Q: The target is the phosphatidylethanolamine-binding protein PEBP from leotiomyceta, possibly a single domain of it: MASRQVHTAKQPTIALSTANASSTYLFIMMDLDVPAGGARSTLLHAMLQDFKASGSGGVLTSTATGPASYMGPAPPKETPAHPHHYVQVLFEQPAGFAVPATMQSAVRSRLGFNLANFVTAASLGAPVAGNYFTVTG

The starting binder is this nanobody, numbered sequentially along its chain: EVQLVESGGGLVQPGGSLRLSCAASGRTSSIYSIGWFRQAPGQEREFVALIRMKDDSTDYSDSAKGRFTISRDNAKNTVYLQMNSLKPEDTGVYFCAALAKIGGWRLYWGQGTQVTVSS

Modelled complex:
């Protein structure tokens, strides 16, 4: 998965060179390093459904704003400095996809989001692409 | 920084009611949302309810819908969880949590308050 814009307040352009025109894709982004009282917690930054190949360069497009709308990176300044790991993952979206009932709370609150639990609950396969980057505030 | 203090927990009979309070202090104007979570022994912390500061929009877990109401006071620094029709399954430590943007996103937790529904 190629993301052309990291550290942006706006949703990045998503491309998948192996994109299948008949497939739909689900994009998930999270910050693994949100400070939580001396520990770290995961914040869900995006869950955007219904990405489809646009017919050029493997670019994927979607008009969906959910189920979790894009919230851009905003790592706080810390002492000592701490790089935040932002993870972007792309899945083939199953037919009839909806956020599983058991995961609706985590997606709505964004707090403590557990990707492994979501993958299991939503019956997702292995990621078709992934990326991570770091931002220090 | 943000500090959260829960209160209002206690022992109650099934079918009873409790009102929990989450008093926020510090950089409270930076809070994006406040939520309630609960944890029974040996269980993961479970989402209960959330209120967003911008527009007072709310979300509830399936177990809370119809029985629990999250609200906030006129000062906007205290969030309440009104819990009605309590069941033994509601027993646990209830934590409030705040998601705040202070230079960037930070998560703050309160100390927790015990709710026990005895049958």
């Amino acid at each position: 998965m190629a993301s052309r814009q990291v550290h942006t307040a706006k949703q990045p352009t998503i491309a998948l060179s192996t994109a299948n025109a008949s497939s739909t894709y689900l994009f998930i982004m999270m910050d693994l390093d949100v400070p939580a009282g001396g520990a770290r917690s995961t914040l869900l930054h995006a869950m955007l459904q219904d990405f489809k190949a646009s017919g050029s360069g493997g670019v994927l497009t979607s008009t969906a704003t959910g189920p979790a709308s894009y919230m851009g990176p905003a790592p706080p300044k810390e002492t000592p400095a701490h790089p935040h790991h932002y993870v972007q993952v792309l899945f083939e979206q199953p037919a009839g996809f909806a956020v599983p009932a058991t995961m609706q709370s985590a997606v709505r609150s964004r707090l403590g989001f557990n990707l492994a639990n979501f993958v299991t609950a939503a019956s997702l396969g292995a990621p078709v692409a992934g990326n991570y980057f770091t931002v220090t505030g | 920084e943000v500090q959260l203090v829960e209160s209002g927990g206690g022992l109650v009979q099934p079918g009873g009611s409790l009102r929990l309070s989450c008093a926020a202090s510090g950089r409270t104007s930076s809070i994006y949302s406040i939520g309630w979570f609960r944890q029974a022994p040996g269980q993961e912390r479970e989402f209960v309810a959330l209120i967003r500061m911008k527009d007072d929009s709310t979300d509830y877990s399936d177990s809370a819908k119809g029985r629990f109401t999250i609200s906030r006071d006129n000062a906007k620094n205290t969030v309440y969880l009104q819990m009605n029709s309590l069941k033994p399954e509601d027993t646990g430590v209830y934590f409030c949590a705040a998601l705040a943007k202070i230079g960037g996103w930070r998560l703050y937790w309160g100390q927790g308050t015990q709710v026990t529904v005895s049958s």

A: All structures and binding effects here are inferred by computation, not observed in experiments.

Q: In the computational model, does G104Y, in the binder's CDR3, tighten or loosen the complex?

A: It loosens the modelled complex greatly. G104 only grazes the target's A74, P75 and P76 loop, and with tyrosine there no reliable pose emerges. The position may lack room for a ring, or may need glycine's backbone flexibility. The starting design remains the running best.

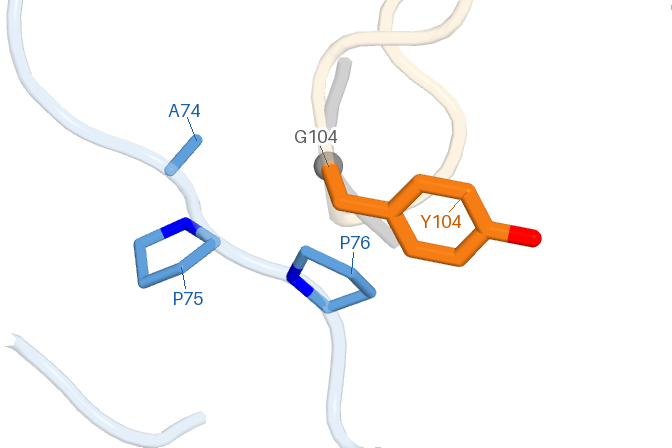
G104Y beside target A74, P75 and P76, with the old side chain gray, the new one orange and target residues blue. Throughout, dashed lines are the polar contacts of just the one model drawn; the text follows the consensus of the predictions, so the two can differ.

Q: Is L50H, in CDR2, predicted to hurt binding?

A: Yes, it hurts predicted binding and is dropped. L50 rests against S109 in a target helix, whereas the histidine candidate cannot be placed with confidence. A flat, polar ring is presumably a poor substitute for leucine's nonpolar branches here.

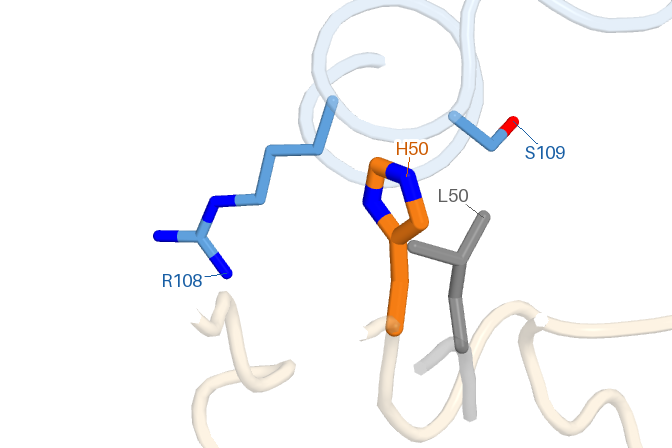
L50H with target R108 and S109.

Q: Is D59E, also in CDR2, a gain-of-affinity replacement?

A: No, predicted affinity is about unchanged, so D59 stays. Aspartate lies against the target's R108 and forms a salt bridge with it, while the longer glutamate hardly reaches it. However, the binder's D62 takes up a salt bridge with R108, Y60 replaces R52 as a hydrogen-bond partner, and K101 meets target A74. These gains may offset the losses.

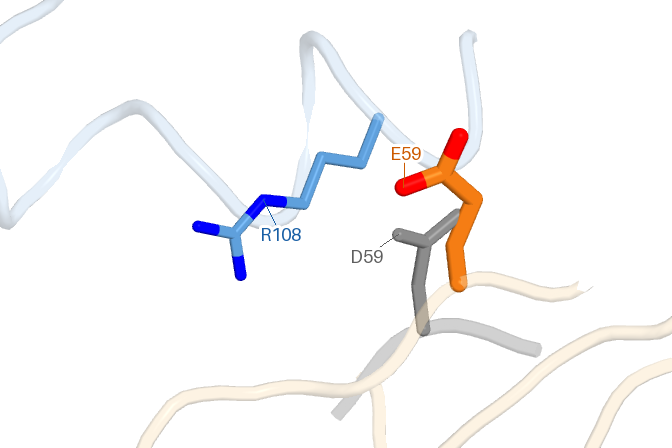
D59E with target R108.

Q: If the R106L variant were made, changing CDR3, would it lose grip on the target?

A: No, its grip is expected to stay much the same, and R106 is kept. Arginine packs against target P76 and hydrogen-bonds to the K77 backbone. Leucine gives up that bond but touches both P35 and P76, while the binder's Y32 leaves target M71. Nonpolar contact with the prolines seems a fair exchange in this pose.

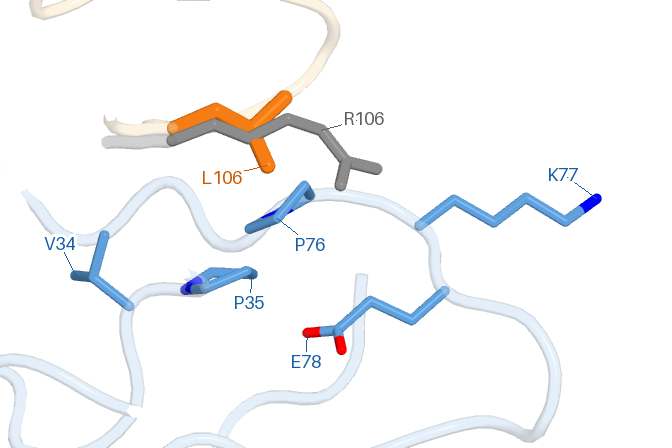
R106L among target V34, P35, P76, K77 and E78.

Q: Categorise L107I, in CDR3: affinity-enhancing, affinity-reducing or affinity-neutral.

A: Affinity-enhancing, by prediction, and it becomes the running best. Isoleucine retains leucine's backbone hydrogen bond to target P35 and its contacts with A36 and L111, and adds V34. Branching closer to the backbone may fit this nonpolar patch better.

Contacts also change along the target helix. The binder's F37 gains S109, and F47 and Y60 engage R108, while L50 leaves S109 and both R52 and D59 lose their bonds to R108. The benefit may therefore not be purely local.

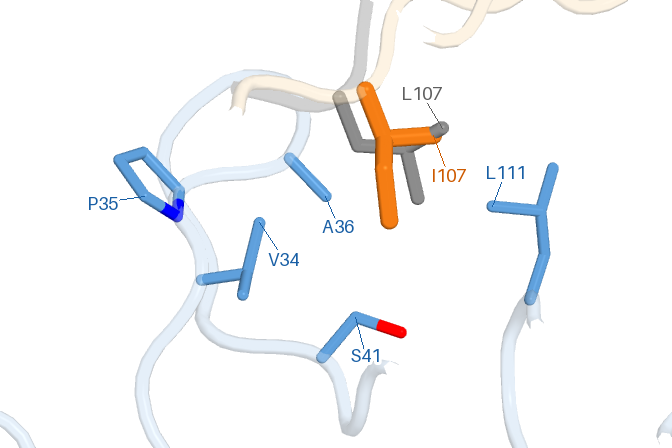
L107I among target V34, P35, A36, S41 and L111.

Q: If the running best acquires W105Y, in CDR3, which direction would binding move?

A: Upward, the prediction says, and this replacement is carried forward. Tryptophan contacts the target's L43, M71 and A74, with a backbone hydrogen bond to A74. Tyrosine preserves all of that and also reaches H45, although the binder's F47 slips off R108. The smaller ring plausibly settles more comfortably here.

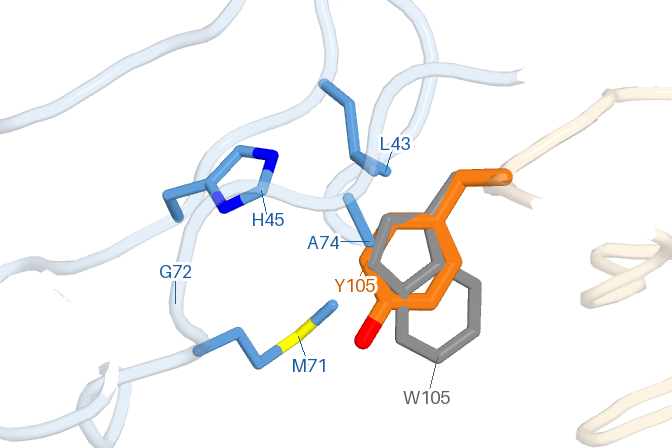
W105Y among target L43, H45, M71, G72 and A74.

Q: In the model, do Y32D in CDR1 and I107S in CDR3 together tighten or loosen the complex?

A: They tighten the modelled complex greatly, giving a new running best in a shifted pose. Position 32 has no lasting target contact before or after. Serine at 107 abandons isoleucine's contacts with target V34, P35, A36 and L111 and sits against L43.

The binder's framework E44 now hydrogen-bonds to target N114 and N117, and L50 returns to S109. Meanwhile F47 leaves S109, L99 leaves L111 and Y105 leaves L43. A smaller residue at 107 may permit this new seating, but the replacements arrive together, so neither can claim the credit alone.

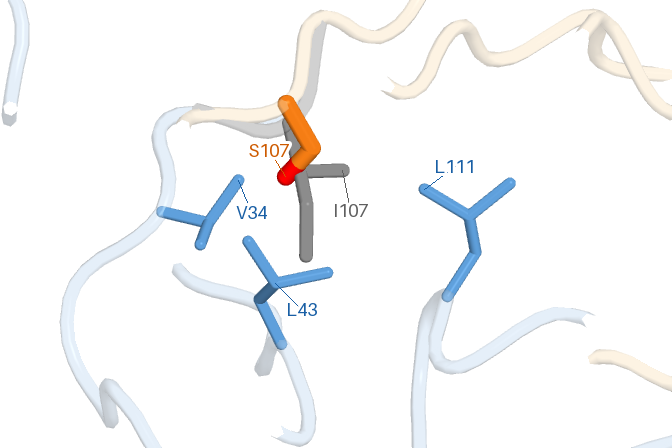
I107S with target V34, L43 and L111, the earlier binder overlaid on the candidate's pose.

Q: Does Y105W, restoring the original CDR3 residue, hurt binding?

A: Yes, predicted binding suffers, so Y105 stays. Either ring lies on target M71 and keeps backbone hydrogen bonds to G72 and A74, and the binder's F47 even regains S109. The contacts do not explain the decline, but tyrosine is preferred to tryptophan in both poses.

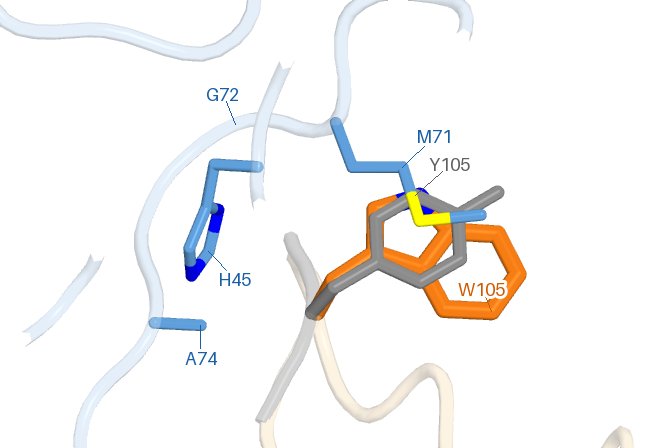
Y105W among target H45, M71, G72 and A74.

Q: Is S107R, in CDR3, a gain-of-affinity replacement?

A: No, it sharply reduces predicted affinity and is discarded. Serine fits against target L43, but arginine yields no dependable pose. Serine, leucine and isoleucine can all be accommodated in some pose, so arginine's length and charge are the likely trouble in these largely nonpolar surroundings.

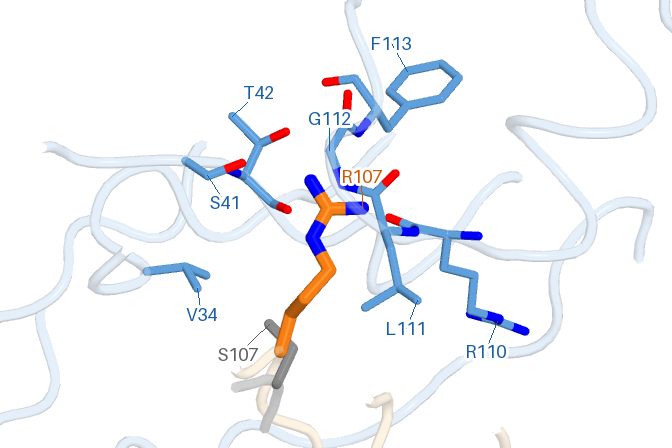
S107R overlaid on the earlier pose, near target V34, S41, R110 and L111.

Q: Would a variant with R106D, in CDR3, lose grip on the target?

A: Yes, its grip is expected to loosen severely, so R106 remains. In the current pose, arginine packs against target A74 and P76 and hydrogen-bonds to the A74 backbone. Aspartate touches A74, P75 and P76, but loses the bond and brings a negative charge near the target's D31. Repulsion is a plausible cause, since uncharged leucine is tolerated in the earlier pose.

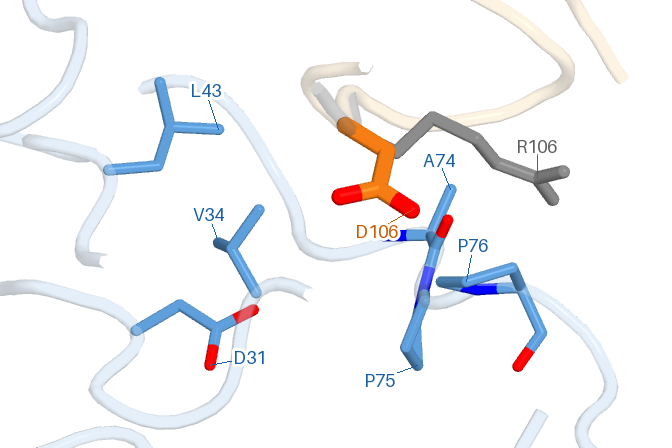
R106D among target D31, A74, P75 and P76.

Q: Categorise Y105K, in CDR3: does it enhance affinity, reduce it or leave it alone?

A: It is strongly affinity-reducing in the prediction and is not kept. Tyrosine covers target M71 while its backbone pairs with G72 and A74; lysine leaves the complex without a convincing arrangement. A flexible, charged chain probably cannot supply the broad surface that an aromatic ring offers methionine.

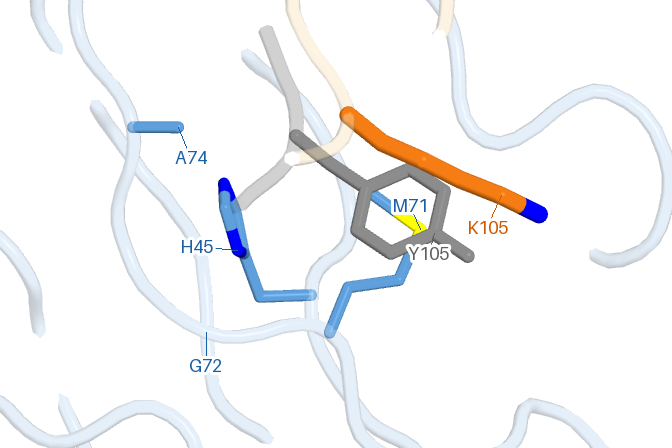
Y105K among target H45, M71, G72 and A74.

Q: Suppose the running best acquires A97V and G104L, both in CDR3. Which way would binding move?

A: Steeply downward, most likely, according to the model, so neither is adopted. A97 nestles against target L111, and G104 skims G72, P73 and A74. With both enlarged, no trustworthy pose is found. Crowding at either site could be responsible. The G104Y result casts suspicion on 104, but this candidate cannot separate the effects.

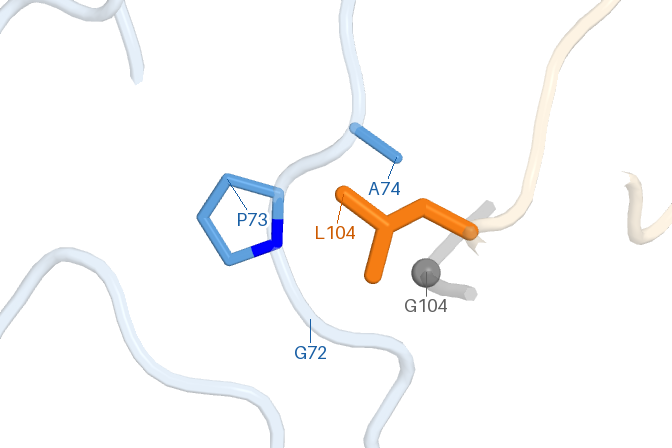
G104L beside target G72, P73 and A74.

Q: Computationally, does L99R, in CDR3, tighten or loosen the complex?

A: It loosens the modelled complex a great deal, and L99 stays. Leucine packs between the target's nonpolar L43 and M71. Arginine instead touches L111 and hydrogen-bonds to the backbone of R108 and S109, placing its positive charge near target R110. The new bonds apparently cannot repay the lost packing and the likely repulsion.

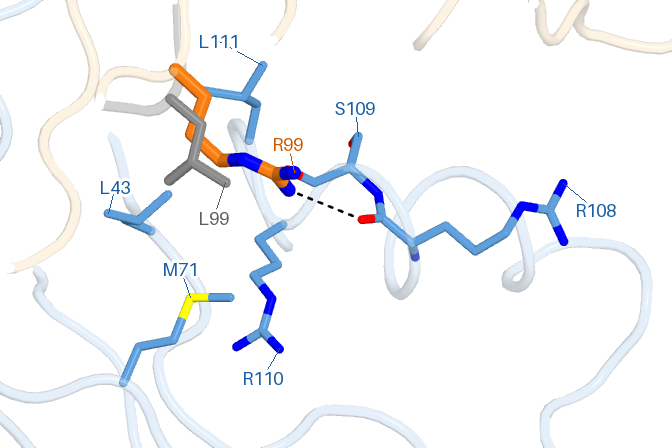
L99R among target L43, M71, R108, S109, R110 and L111.

Q: Do Y105W and S107L together, both in CDR3, hurt binding?

A: Yes, predicted binding falls heavily, and the running best is unchanged. The pose shifts. W105 keeps target M71 and the A74 backbone bond, adds L43 and loses G72. L107 trades serine's L43 contact for its original partners, P35, A36 and L111.

The binder's F47, D59 and L99 gain packing, but E44 loses its bonds to target N114 and N117, and A97 leaves L111. Y105W alone costs less, which suggests that leucine at 107 adds to the damage by disturbing the pose.

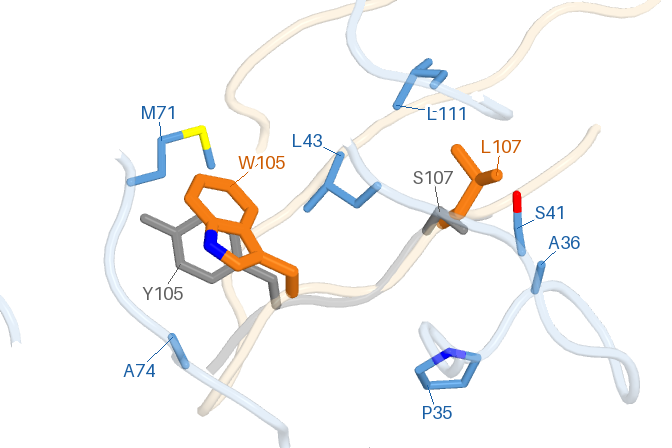
Y105W and S107L with target P35, A36, L43, M71, A74 and L111, the earlier binder overlaid on the candidate's pose.

Q: Is R106Y, in CDR3, a gain-of-affinity replacement?

A: No, predicted affinity drops a long way, and it is set aside. Arginine lies along target A74 and P76 and bonds to the A74 backbone, whereas tyrosine gives no settled pose. Given the earlier tolerance of leucine, the rigid ring may matter more than the missing charge, though that comparison spans different poses.

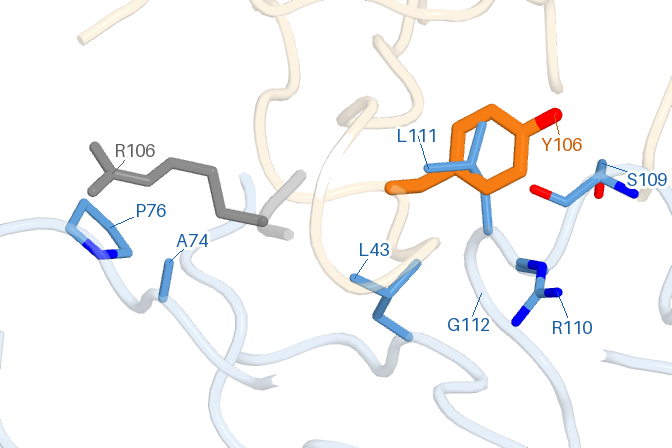
R106Y overlaid on the earlier pose, near target L43, A74, P76 and L111.

Q: If the D59R variant were made, changing CDR2, would it lose grip?

A: Yes, it is expected to lose much of its grip, so D59 is retained. Aspartate has a salt bridge with target R108 again in this pose, and arginine produces no credible complex. Glutamate is tolerated earlier without that bridge, so the harm probably comes from setting a bulky positive residue against R108, beyond simply losing the pairing.

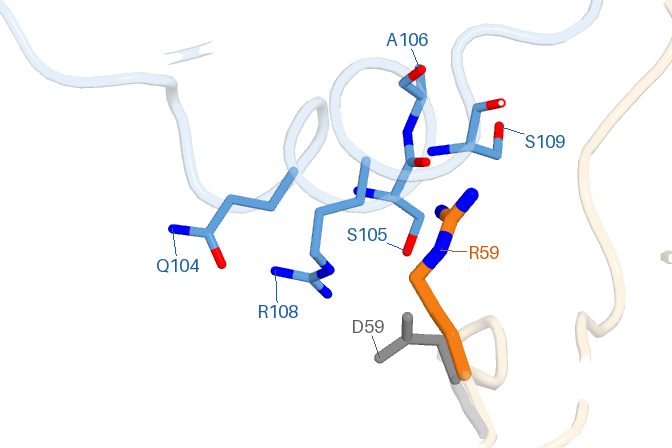
D59R overlaid on the earlier pose, near target S105, R108 and S109.

Q: Categorise the CDR3 pair Y105F and S107L: affinity-enhancing, affinity-reducing or affinity-neutral.

A: Strongly affinity-reducing, as computed, and neither is carried forward. F105 keeps target M71 and the A74 backbone bond, loses G72, and adds packing with L43, H45 and A74. L107 again swaps L43 for P35, A36 and L111.

The pose shifts, and despite new contacts from the binder's F47 and R106, E44 loses target N114 and A97 loses L111. The resemblance to the other S107L candidate points toward leucine, although phenylalanine's own effect is not isolated.

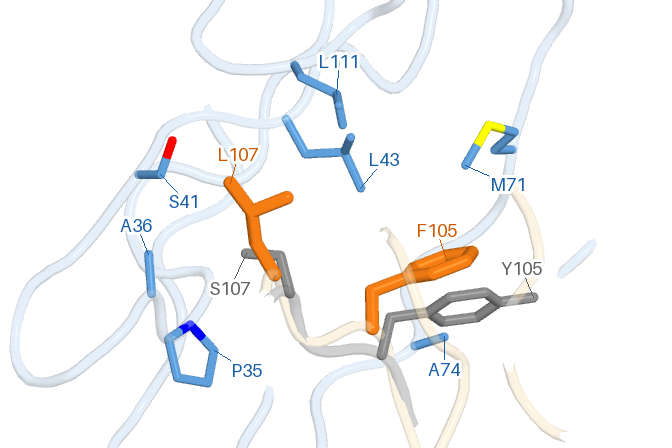
Y105F and S107L with target P35, A36, L43, M71, A74 and L111, the earlier binder overlaid on the candidate's pose.

Q: If the running best takes on A97S, at the base of CDR3, where would binding go?

A: Far downward, the prediction says, so A97 stays. Alanine's methyl group packs against target L111, which serine only brushes. The pose shifts, and the binder's Y105 gains L43, H45 and A74, but E44 loses its bonds to N114 and N117. A hydroxyl seems ill suited to this nonpolar contact, which may help anchor the pose.

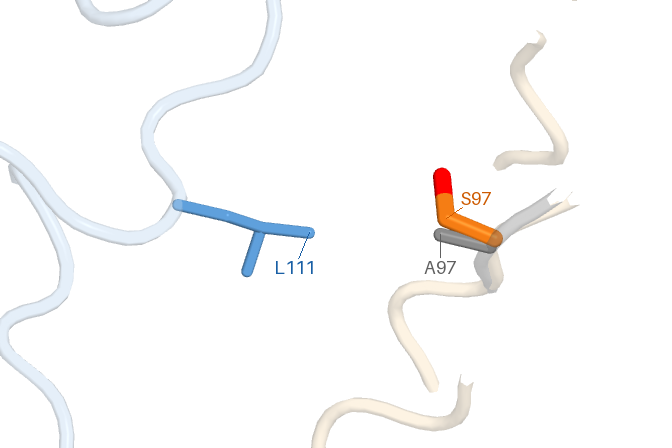
A97S with target L111, the earlier binder overlaid on the candidate's pose.

Q: Which design is best overall?

A: The one carrying Y32D, W105Y and L107S, the last reached by way of isoleucine. It is predicted to bind far better than the start, with a confidently modelled interface. Its sequence is: EVQLVESGGGLVQPGGSLRLSCAASGRTSSIDSIGWFRQAPGQEREFVALIRMKDDSTDYSDSAKGRFTISRDNAKNTVYLQMNSLKPEDTGVYFCAALAKIGGYRSYWGQGTQVTVSS

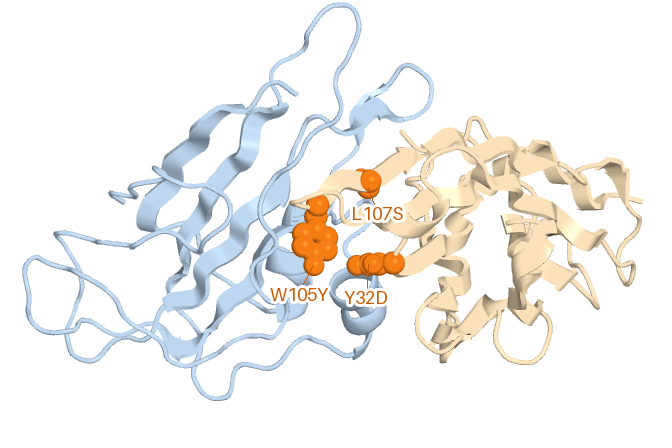
The whole final complex, with the target pale blue, the binder pale orange and side chains that differ from the start as orange spheres.

Q: What does this target want from a binder?

A: The predictions favor nonpolar cover for the target's L111, L43 and M71. The binder's small A97 joins framework F37 and W109 around L111, while L99 spans L43 and M71. Tyrosine is preferred at 105, lying on M71 and pairing its backbone with G72 and A74. Beside it, they favor glycine at 104, arginine at 106 and a small serine at 107, adopted together with D32.

Along the target's helices, they favor F47 against S105, L50 against S109, an acidic residue at 59 facing R108, and a pose that lets E44 bond to N114 and N117.

They disfavor bulk at 104, positive charge at 59, 99, 105 or 107, aspartate or tyrosine at 106, histidine at 50 and serine at 97. Extra packing around CDR3 is a poor bargain in these models when it comes with a shift that pulls A97 and E44 off their partners.